# Mutating a nanobody against an LprI family protein

The target is a lysozyme inhibitor LprI family protein from Acinetobacter.

Target sequence: MIFNDILNCFLIEFKKFDKDLNFIYQKKMEKLSEKDRIKLKISQRNWIKKKENLCVANEEEYGRESHFEALACQTKMTEERILFLKNY

Starting nanobody, numbered sequentially like the target: QVQLVESGGGLVQAGGSLRLSCAASGFTFSSRMMAWYRQAPGKEREWVAAILRDSSITRYADSVKGRFTISRDNAKNTVYLQMNSLKPEDTAVYYCNVLGDKRTSGLRDYWGQGTQVTVSA

Backbone model:
């Protein structure tokens, strides 16, 4: 099915960046002081909430294709977060 | 009335390049995500590339990644496909349409005539 193939392509791209984010986060946590680990953990939780609030599909108004936008939104935010963590 | 007019196809040798264009009318082009599809003889139509409403976000099928580039010009209601390093396996009729299934686009079974791309060895 063409729709599911396209959706899977978007999902695979997201999962690549999500995996990279988790790896970088773990590496930073290993090197930080206890105080700085607590700060980064809170920052990461707040960032996840922001991503979940911003990257929302709206099938009722924009149809099933809104899921492509939601996934692209999540992927972009995750890529930006990876860059942030690399410099943390 | 929705119209999708593909152009720019032709015969090219392997390793060559072509640029496809698709002129769209009859819907609010700038509000739709767009895609290229292709269909080789005896095969099902397959998705090739997608571009979201924000032109900075694109996605590609694995078979064309790194060789094809989708772009759009919302002022001209046009979507493009730059095809580089063409292979005989890229031989197909190429079509543009909205990204997604027919119901979500408001388009029911409508497709343009397509543009033939033939890549010789």
């Amino acid at each position: 099915m063409i729709f599911n193939d396209i959706l899977n392509c978007f999902l695979i791209e997201f999962k690549k960046f999500d995996k990279d984010l988790n790896f970088i986060y773990q590496k930073k946590m290993e090197k930080l002081s206890e105080k700085d680990r607590i700060k980064l953990k809170i920052s990461q939780r707040n960032w996840i909430k922001k991503k979940e609030n911003l990257c929302v599909a709206n099938e009722e108004e924009y149809g099933r294709e809104s899921h492509f936008e939601a996934l692209a939104c999540q992927t972009k935010m995750t890529e930006e977060r990876i860059l942030f963590l690399k410099n943390y | 009335q929705v119209q999708l007019v593909e152009s720019g196809g032709g015969l090219v040798q392997a390793g060559g390049s072509l640029r496809l264009s698709c002129a769209a009318s009859g819907f609010t082009f700038s509000s739709r995500m767009m895609a290229w599809y292709r269909q080789a003889p005896g095969k099902e139509r397959e998705w090739v590339a997608a571009i979201l409403r924000d032109s900075s976000i694109t996605r590609y099928a694995d078979s064309v990644k790194g060789r094809f580039t989708i772009s759009r010009d919302n002022a001209k209601n046009t979507v493009y496909l730059q095809m580089n390093s063409l292979k005989p396996e890229d031989t197909a009729v190429y079509y543009c349409n909205v990204l997604g299934d027919k119901r979500t686009s408001g388009l029911r079974d409508y497709w343009g005539q397509g543009t033939q791309v033939t890549v010789s060895a």

All structures and effects on binding here are computational predictions, not measurements.

## Design 1

Problem. The starting nanobody is the first reference. Its CDR3 residue T104 rests against target G63. Does T to M at position 104 improve predicted binding?

Solution. Yes, and this becomes the reference. M104 has no steady target contact, so any benefit may be indirect. Binder R53 and D101 gain hydrogen bonds to target Y62, while binder R32 loses its salt bridge to target E65.

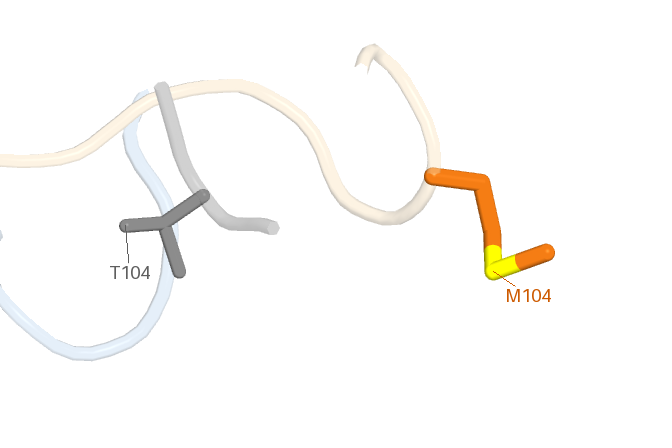
T to M at position 104, old side chain gray and new orange, with no target residue (blue in close-ups) near enough to draw. Only one of the repeated predictions is pictured each time, with dashes for its possible hydrogen bonds; the text follows the consensus of the predictions, so the two can differ.

## Design 2

Problem. Binder L52 contacts target F10 and E69, R59 contacts target C9, F10 and E13, and G100 grazes target Y62 and E65. Would L to I at position 52, R to P at 59 and G to D at 100 hurt the predicted grip?

Solution. Yes, severely, and no reliable pose emerges. Proline may distort CDR2 and aspartate may repel target E65, but the causes cannot be separated.

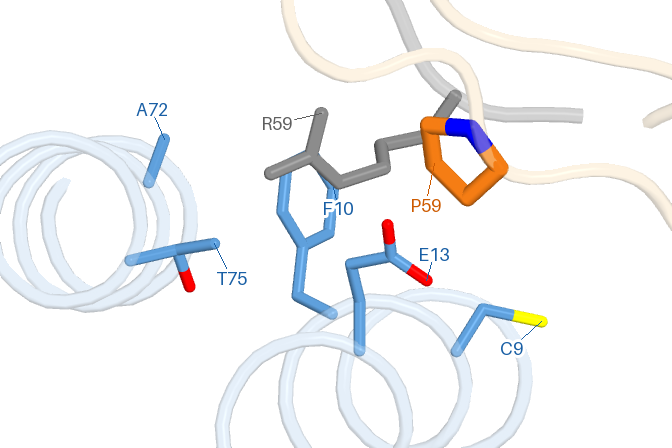
R to P at position 59, with target C9, F10 and E13.

## Design 3

Problem. CDR2 residue R59 lies across target C9, F10 and E13. Does R to N at position 59 alone gain or lose predicted affinity?

Solution. It loses heavily, leaving the binder's placement uncertain. Arginine's length and its charge near target E13 probably both help.

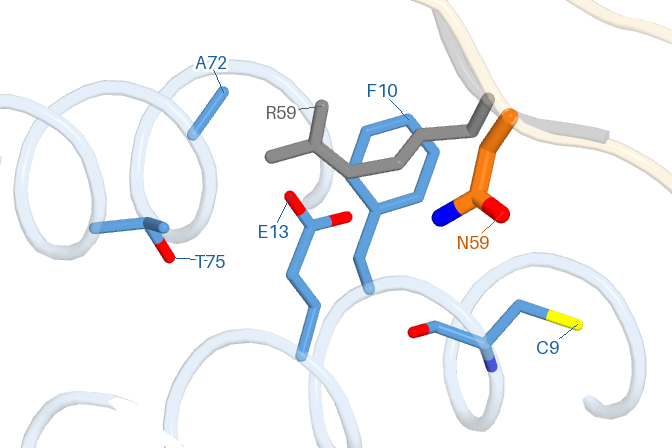
R to N at position 59, with target C9, F10 and E13.

## Design 4

Problem. Binder R53 hydrogen-bonds to target Y62 and pairs with E69, I57 touches target A72, and R108 pairs with target E65. Are R to P at position 53, I to E at 57 and R to Y at 108 a gain or a loss?

Solution. Seemingly a large loss, with no dependable pose. Removing two positive charges and adding a negative one probably suits this acidic surface poorly.

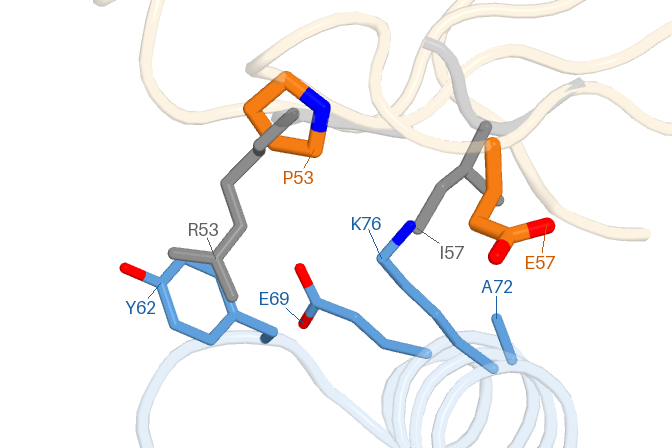
R to P at position 53 and I to E at 57, overlaid on the reference pose with target Y62, E69, A72 and K76.

## Design 5

Problem. Binder M33 touches target E65, I57 touches target A72, and S105 has no steady partner. Do M to A at position 33, I to V at 57 and S to G at 105 strengthen or weaken the modelled complex?

Solution. They strengthen it, and all three enter the reference. A33 still touches target E65, while V57 only brushes target A72. The pose shifts: binder R32 regains target E65, S31 reaches target Y62, and R45 meets target I2, though both hydrogen bonds to Y62 disappear. Smaller side chains may let the binder settle differently, but no single mutation can be credited.

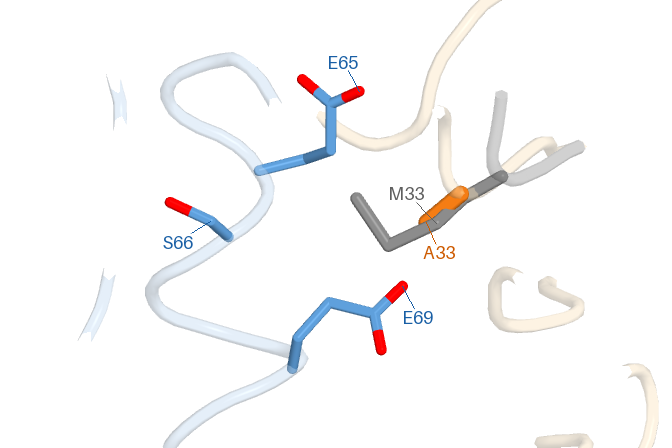
M to A at position 33, with target E65, S66 and E69.

## Design 6

Problem. CDR2 residue R53 now lies against target Y62 and holds E69 through a salt bridge and a backbone hydrogen bond. With R to Y at position 53, would the binder be expected to hold more firmly?

Solution. No, far less firmly, and its pose is unresolved. Tyrosine offers bulk but no positive charge, which target E69 probably favors.

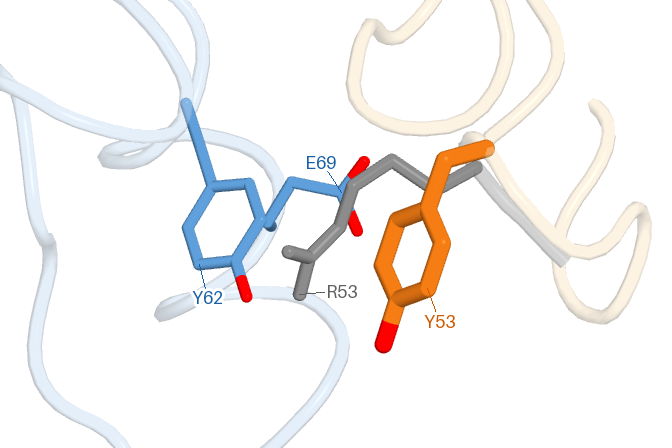
R to Y at position 53, overlaid on the reference pose with target Y62 and E69.

## Design 7

Problem. CDR1 residue S31 touches target Y62. Does S to R at position 31 improve predicted binding?

Solution. Yes, and this becomes the reference. R31 keeps the contact with target Y62 and adds a salt bridge to E61. The likely benefit is a positive charge on a side chain long enough to reach that glutamate.

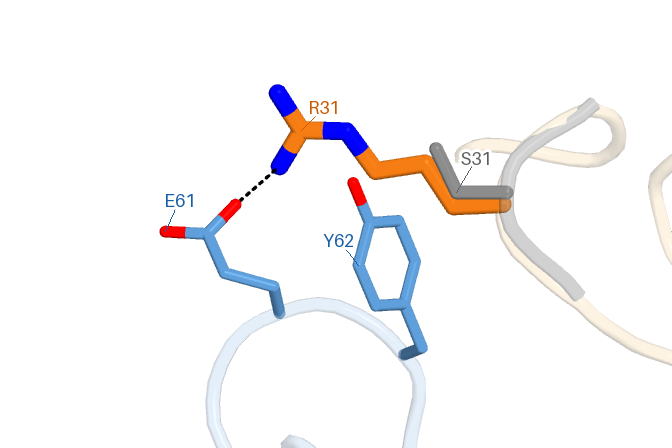
S to R at position 31, with target E61 and Y62.

## Design 8

Problem. Binder L52 contacts target F10 and E69, and R53 holds target Y62 and E69. Binder D101 now lies against target I2 and F3, hydrogen-bonding to F3's backbone. Would L to I at position 52, R to N at 53 and D to G at 101 hurt the predicted grip?

Solution. Yes, badly, and no trustworthy pose remains. Losing polar anchors at two separate sites is a plausible cause.

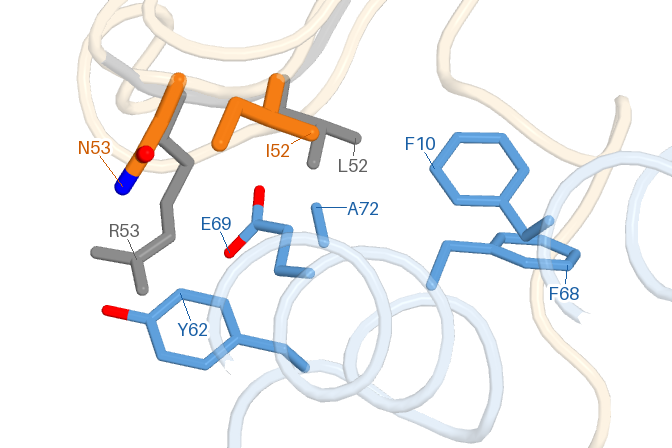
L to I at position 52 and R to N at 53, with target F10, Y62, F68 and E69.

## Design 9

Problem. Binder R31 pairs with target E61, R32 with target E65, and L52 contacts target F10 and E69. Do R to W at position 31, R to K at 32 and L to I at 52 gain or lose predicted affinity?

Solution. They lose a great deal, with no reliable placement. Tryptophan cannot form the salt bridge, though either conservative mutation could also contribute.

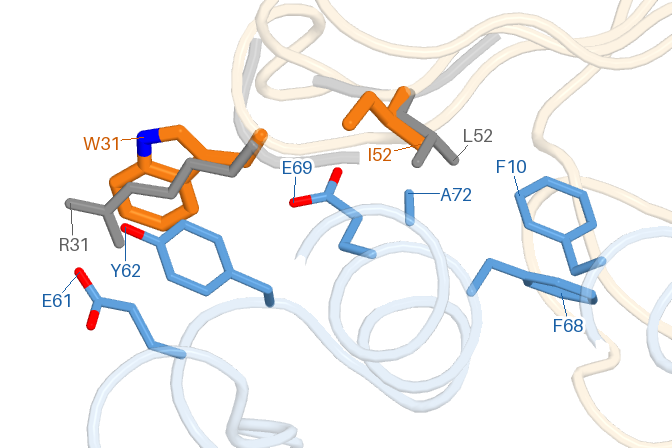
L to I at position 52 and R to W at 31, with target F10, E61, Y62 and E69.

## Design 10

Problem. CDR3 residue L99 sits against hydrophobic target residues I6, F10 and F68. Is L to I at position 99 a gain or a loss?

Solution. Seemingly a large loss. I99 keeps target I6 and F68 but trades F10 for F3. The pose shifts, and binder R53 loses its packing and backbone hydrogen bond with target E69. Isoleucine branches closer to the backbone, so shape probably matters here as well as hydrophobicity.

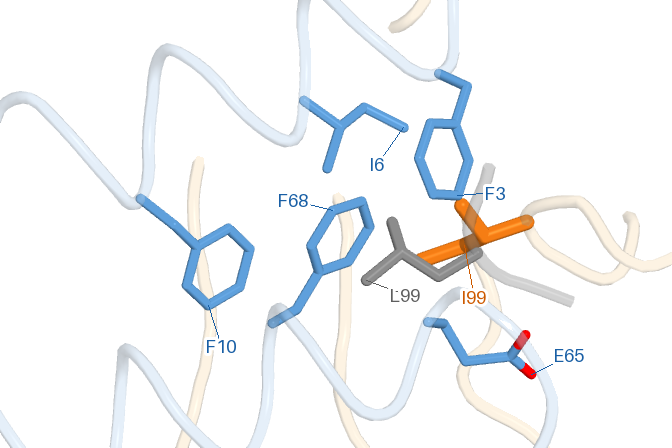
L to I at position 99, with target F3, I6, F10 and F68.

## Design 11

Problem. CDR2 residue L52 rests on target F10 and E69. Does L to D at position 52 strengthen or weaken the modelled complex?

Solution. It weakens it greatly, leaving no credible pose. A carboxylate is probably unwelcome between an aromatic ring and another negative charge.

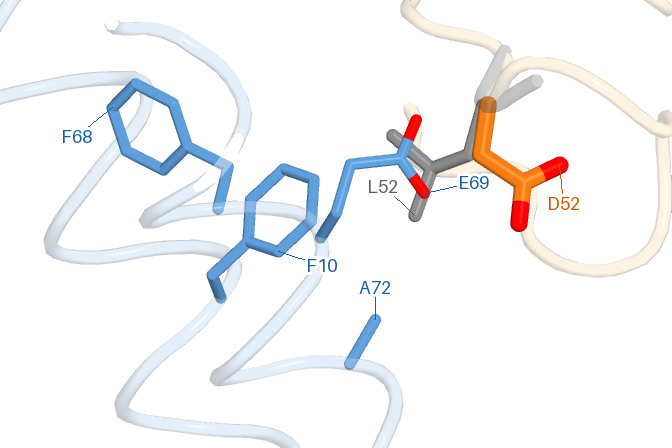
L to D at position 52, overlaid on the reference pose with target F10, F68 and E69.

## Design 12

Problem. Binder R53 holds target Y62 and E69. With R to I at position 53, would the binder be expected to hold more firmly?

Solution. No, much less firmly. I53 only grazes target E69, and binder R31 and A33 lose their contacts too. The arginine may therefore help position neighboring CDR1.

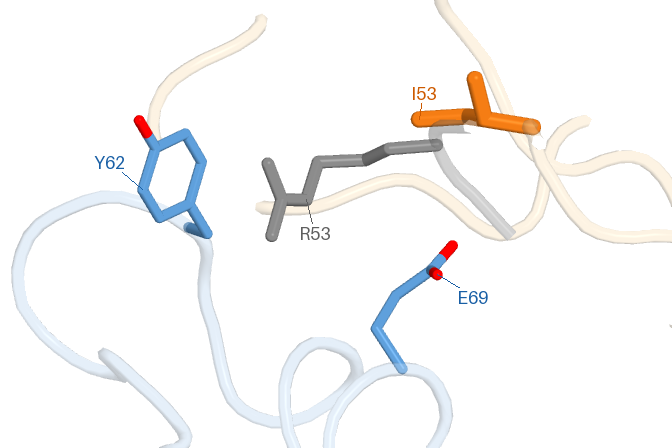
R to I at position 53, with target Y62 and E69.

## Design 13

Problem. Binder R32 pairs with target E65, and L99 contacts target I6, F10 and F68. Binder M104 now lies against target F3, R64, E65 and F68. Do R to E at position 32, L to I at 99 and M to H at 104 improve predicted binding?

Solution. No, this is a major regression. In a shifted pose, E32 brings a like charge near target E65, I99 loses target F10, and H104 merely skims target Y62 and E65. Repulsion and poorer packing may both contribute, although I99 is already costly alone.

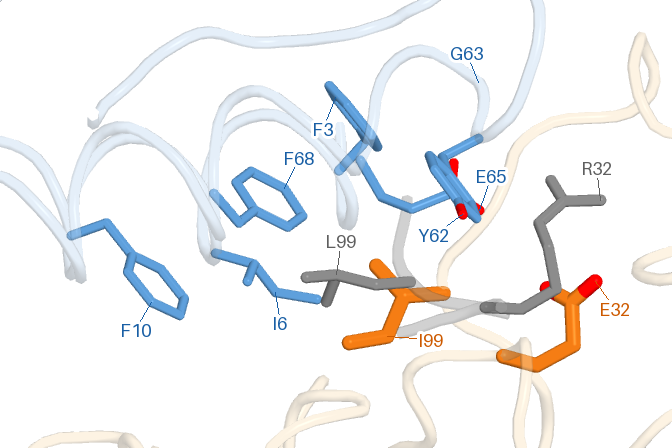
L to I at position 99 and R to E at 32, with target I6, F10, E65 and F68.

## Design 14

Problem. Binder R31 contacts target E61 and Y62, L52 contacts target F10 and E69, and D101 bonds to target F3's backbone. Would R to S at position 31, L to G at 52 and D to E at 101 hurt the predicted grip?

Solution. Yes, sharply, with no dependable pose. Serine undoes an earlier gain, glycine removes a packing side chain, and glutamate may be too long for the hydrogen bond.

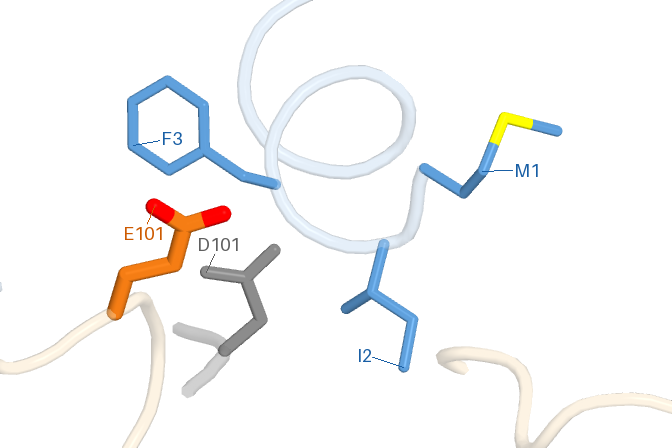
D to E at position 101, overlaid on the reference pose with target M1, I2 and F3.

## Design 15

Problem. Binder R31 pairs with target E61 and touches Y62. Does R to K at position 31 gain or lose predicted affinity?

Solution. Neither; it is about unchanged, and the reference keeps arginine. K31 preserves both interactions, suggesting that either long, positive side chain serves.

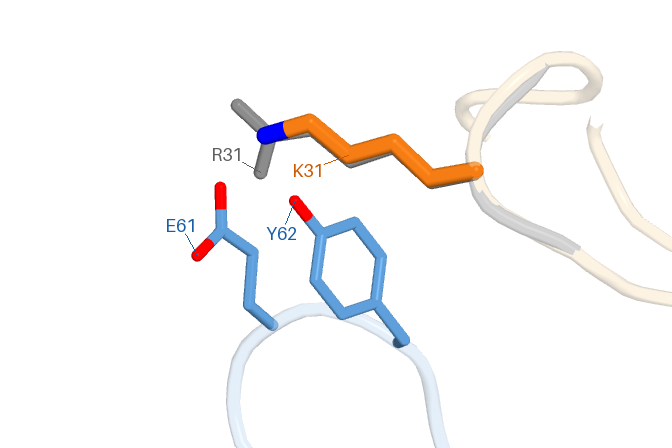
R to K at position 31, with target E61 and Y62.

## Design 16

Problem. Binder R31, R32 and R53 pair with target E61, E65 and E69, respectively. Are R to K at position 31, R to S at 32 and R to F at 53 a gain or a loss?

Solution. Seemingly a heavy loss, with the pose unresolved. K31 is tolerated alone, so removing the other two charges is the likelier cause.

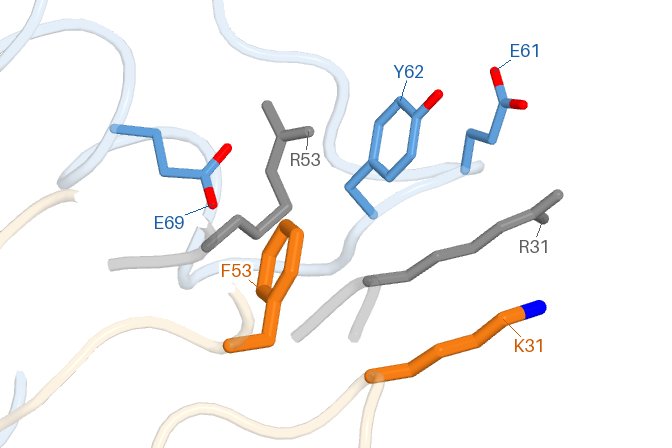
R to F at position 53 and R to K at 31, with target E61, Y62 and E69.

## Design 17

Problem. Binder R31 pairs with target E61, A50 touches target F10, and R108 pairs with target E65. Do R to H at position 31, A to F at 50 and R to K at 108 strengthen or weaken the modelled complex?

Solution. They weaken it greatly. F50 reaches target I6, F10 and F68, but neither H31 nor K108 keeps its salt bridge. The pose shifts and binder L52 loses target F10, perhaps crowded out by the new ring.

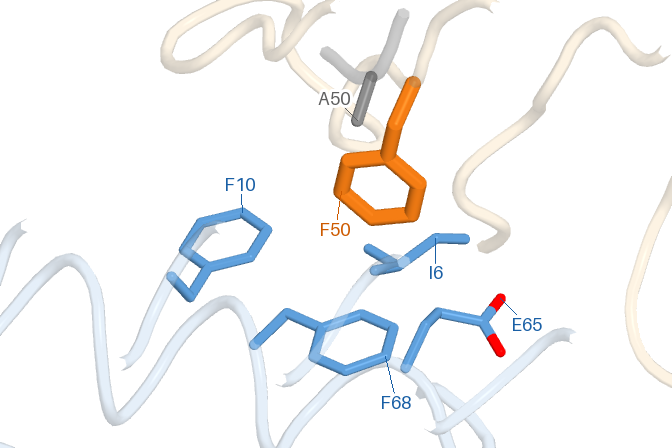
A to F at position 50, with target I6, F10, E65 and F68.

## Design 18

Problem. Binder R31 contacts target E61 and Y62, A33 touches target E65, and R59 spans target C9, F10 and E13. With R to F at position 31, A to F at 33 and R to N at 59, would the binder be expected to hold more firmly?

Solution. No, far less firmly. F33 touches target E65 and E69, and N59 hydrogen-bonds to target E13 while keeping C9 and F10. However, the pose shifts and binder positions 31 and 32 lose their salt bridges, which probably outweighs the new contacts.

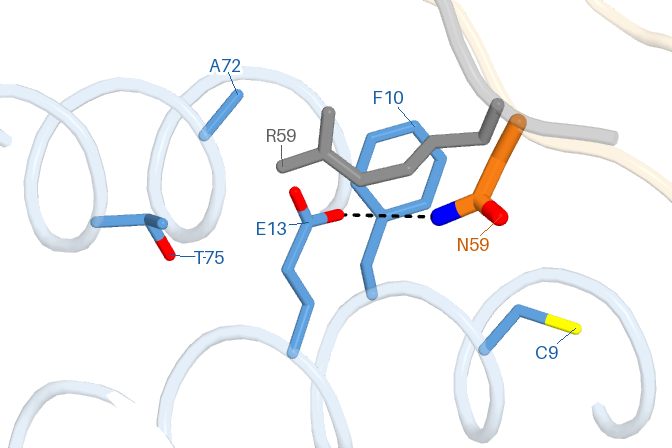
R to N at position 59, with target C9, F10 and E13.

## Design 19

Problem. Binder R53 lies against target Y62 and forms a salt bridge and backbone hydrogen bond with E69. Does R to P at position 53 alone improve predicted binding?

Solution. No, it is far worse, with no reliable pose. Proline lacks both the charge and a backbone NH, and may also distort CDR2.

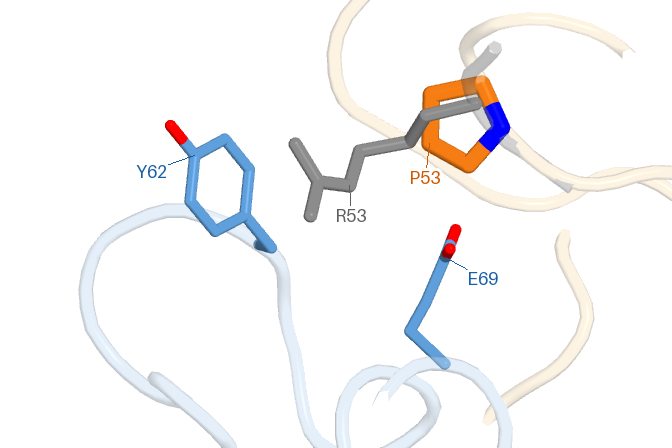
R to P at position 53, overlaid on the reference pose with target Y62 and E69.

## What this target wants

Design 7 is the best overall, with a confidently modelled interface and far better predicted binding than the start. It carries R31, A33, V57, M104 and G105.

Final sequence: QVQLVESGGGLVQAGGSLRLSCAASGFTFSRRAMAWYRQAPGKEREWVAAILRDSSVTRYADSVKGRFTISRDNAKNTVYLQMNSLKPEDTAVYYCNVLGDKRMGGLRDYWGQGTQVTVSA

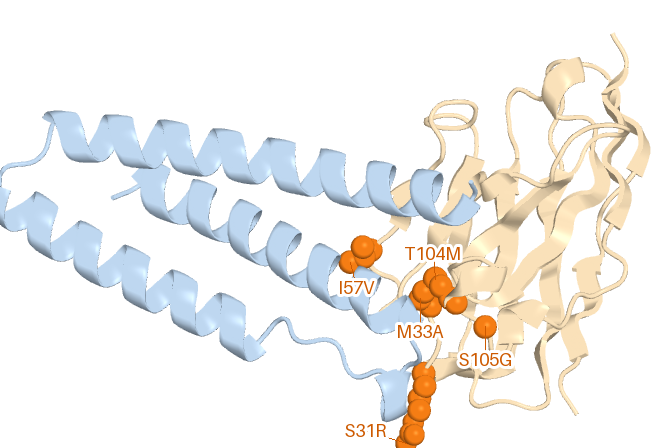
The final complex, target pale blue and binder pale orange, with side chains that differ from the start as orange spheres.

The predictions favor long, positive side chains facing the target's glutamates: arginine or lysine at binder position 31 for target E61, R32 and R108 for target E65, and R53 for target E69. Binder R59 is favored over asparagine beside target C9, F10 and E13.

They also favor closely fitted hydrophobic packing, with binder L52 on target F10 and L99 on target I6, F10 and F68. Binder M104 covers target F3 and F68, while D101 bonds to target F3's backbone. Framework residues Y37, R45 and W47, never mutated here, cover target I2, I6 and C9. The smaller residues at binder positions 33, 57 and 105 are supported only as a group.

The predictions argue against replacing binder R53, placing aspartate at 52, or swapping leucine for isoleucine at 99. Acidic residues near target E65 and aromatic rings at binder positions 31, 33 or 50 also look unfavorable, though these appear only in combinations.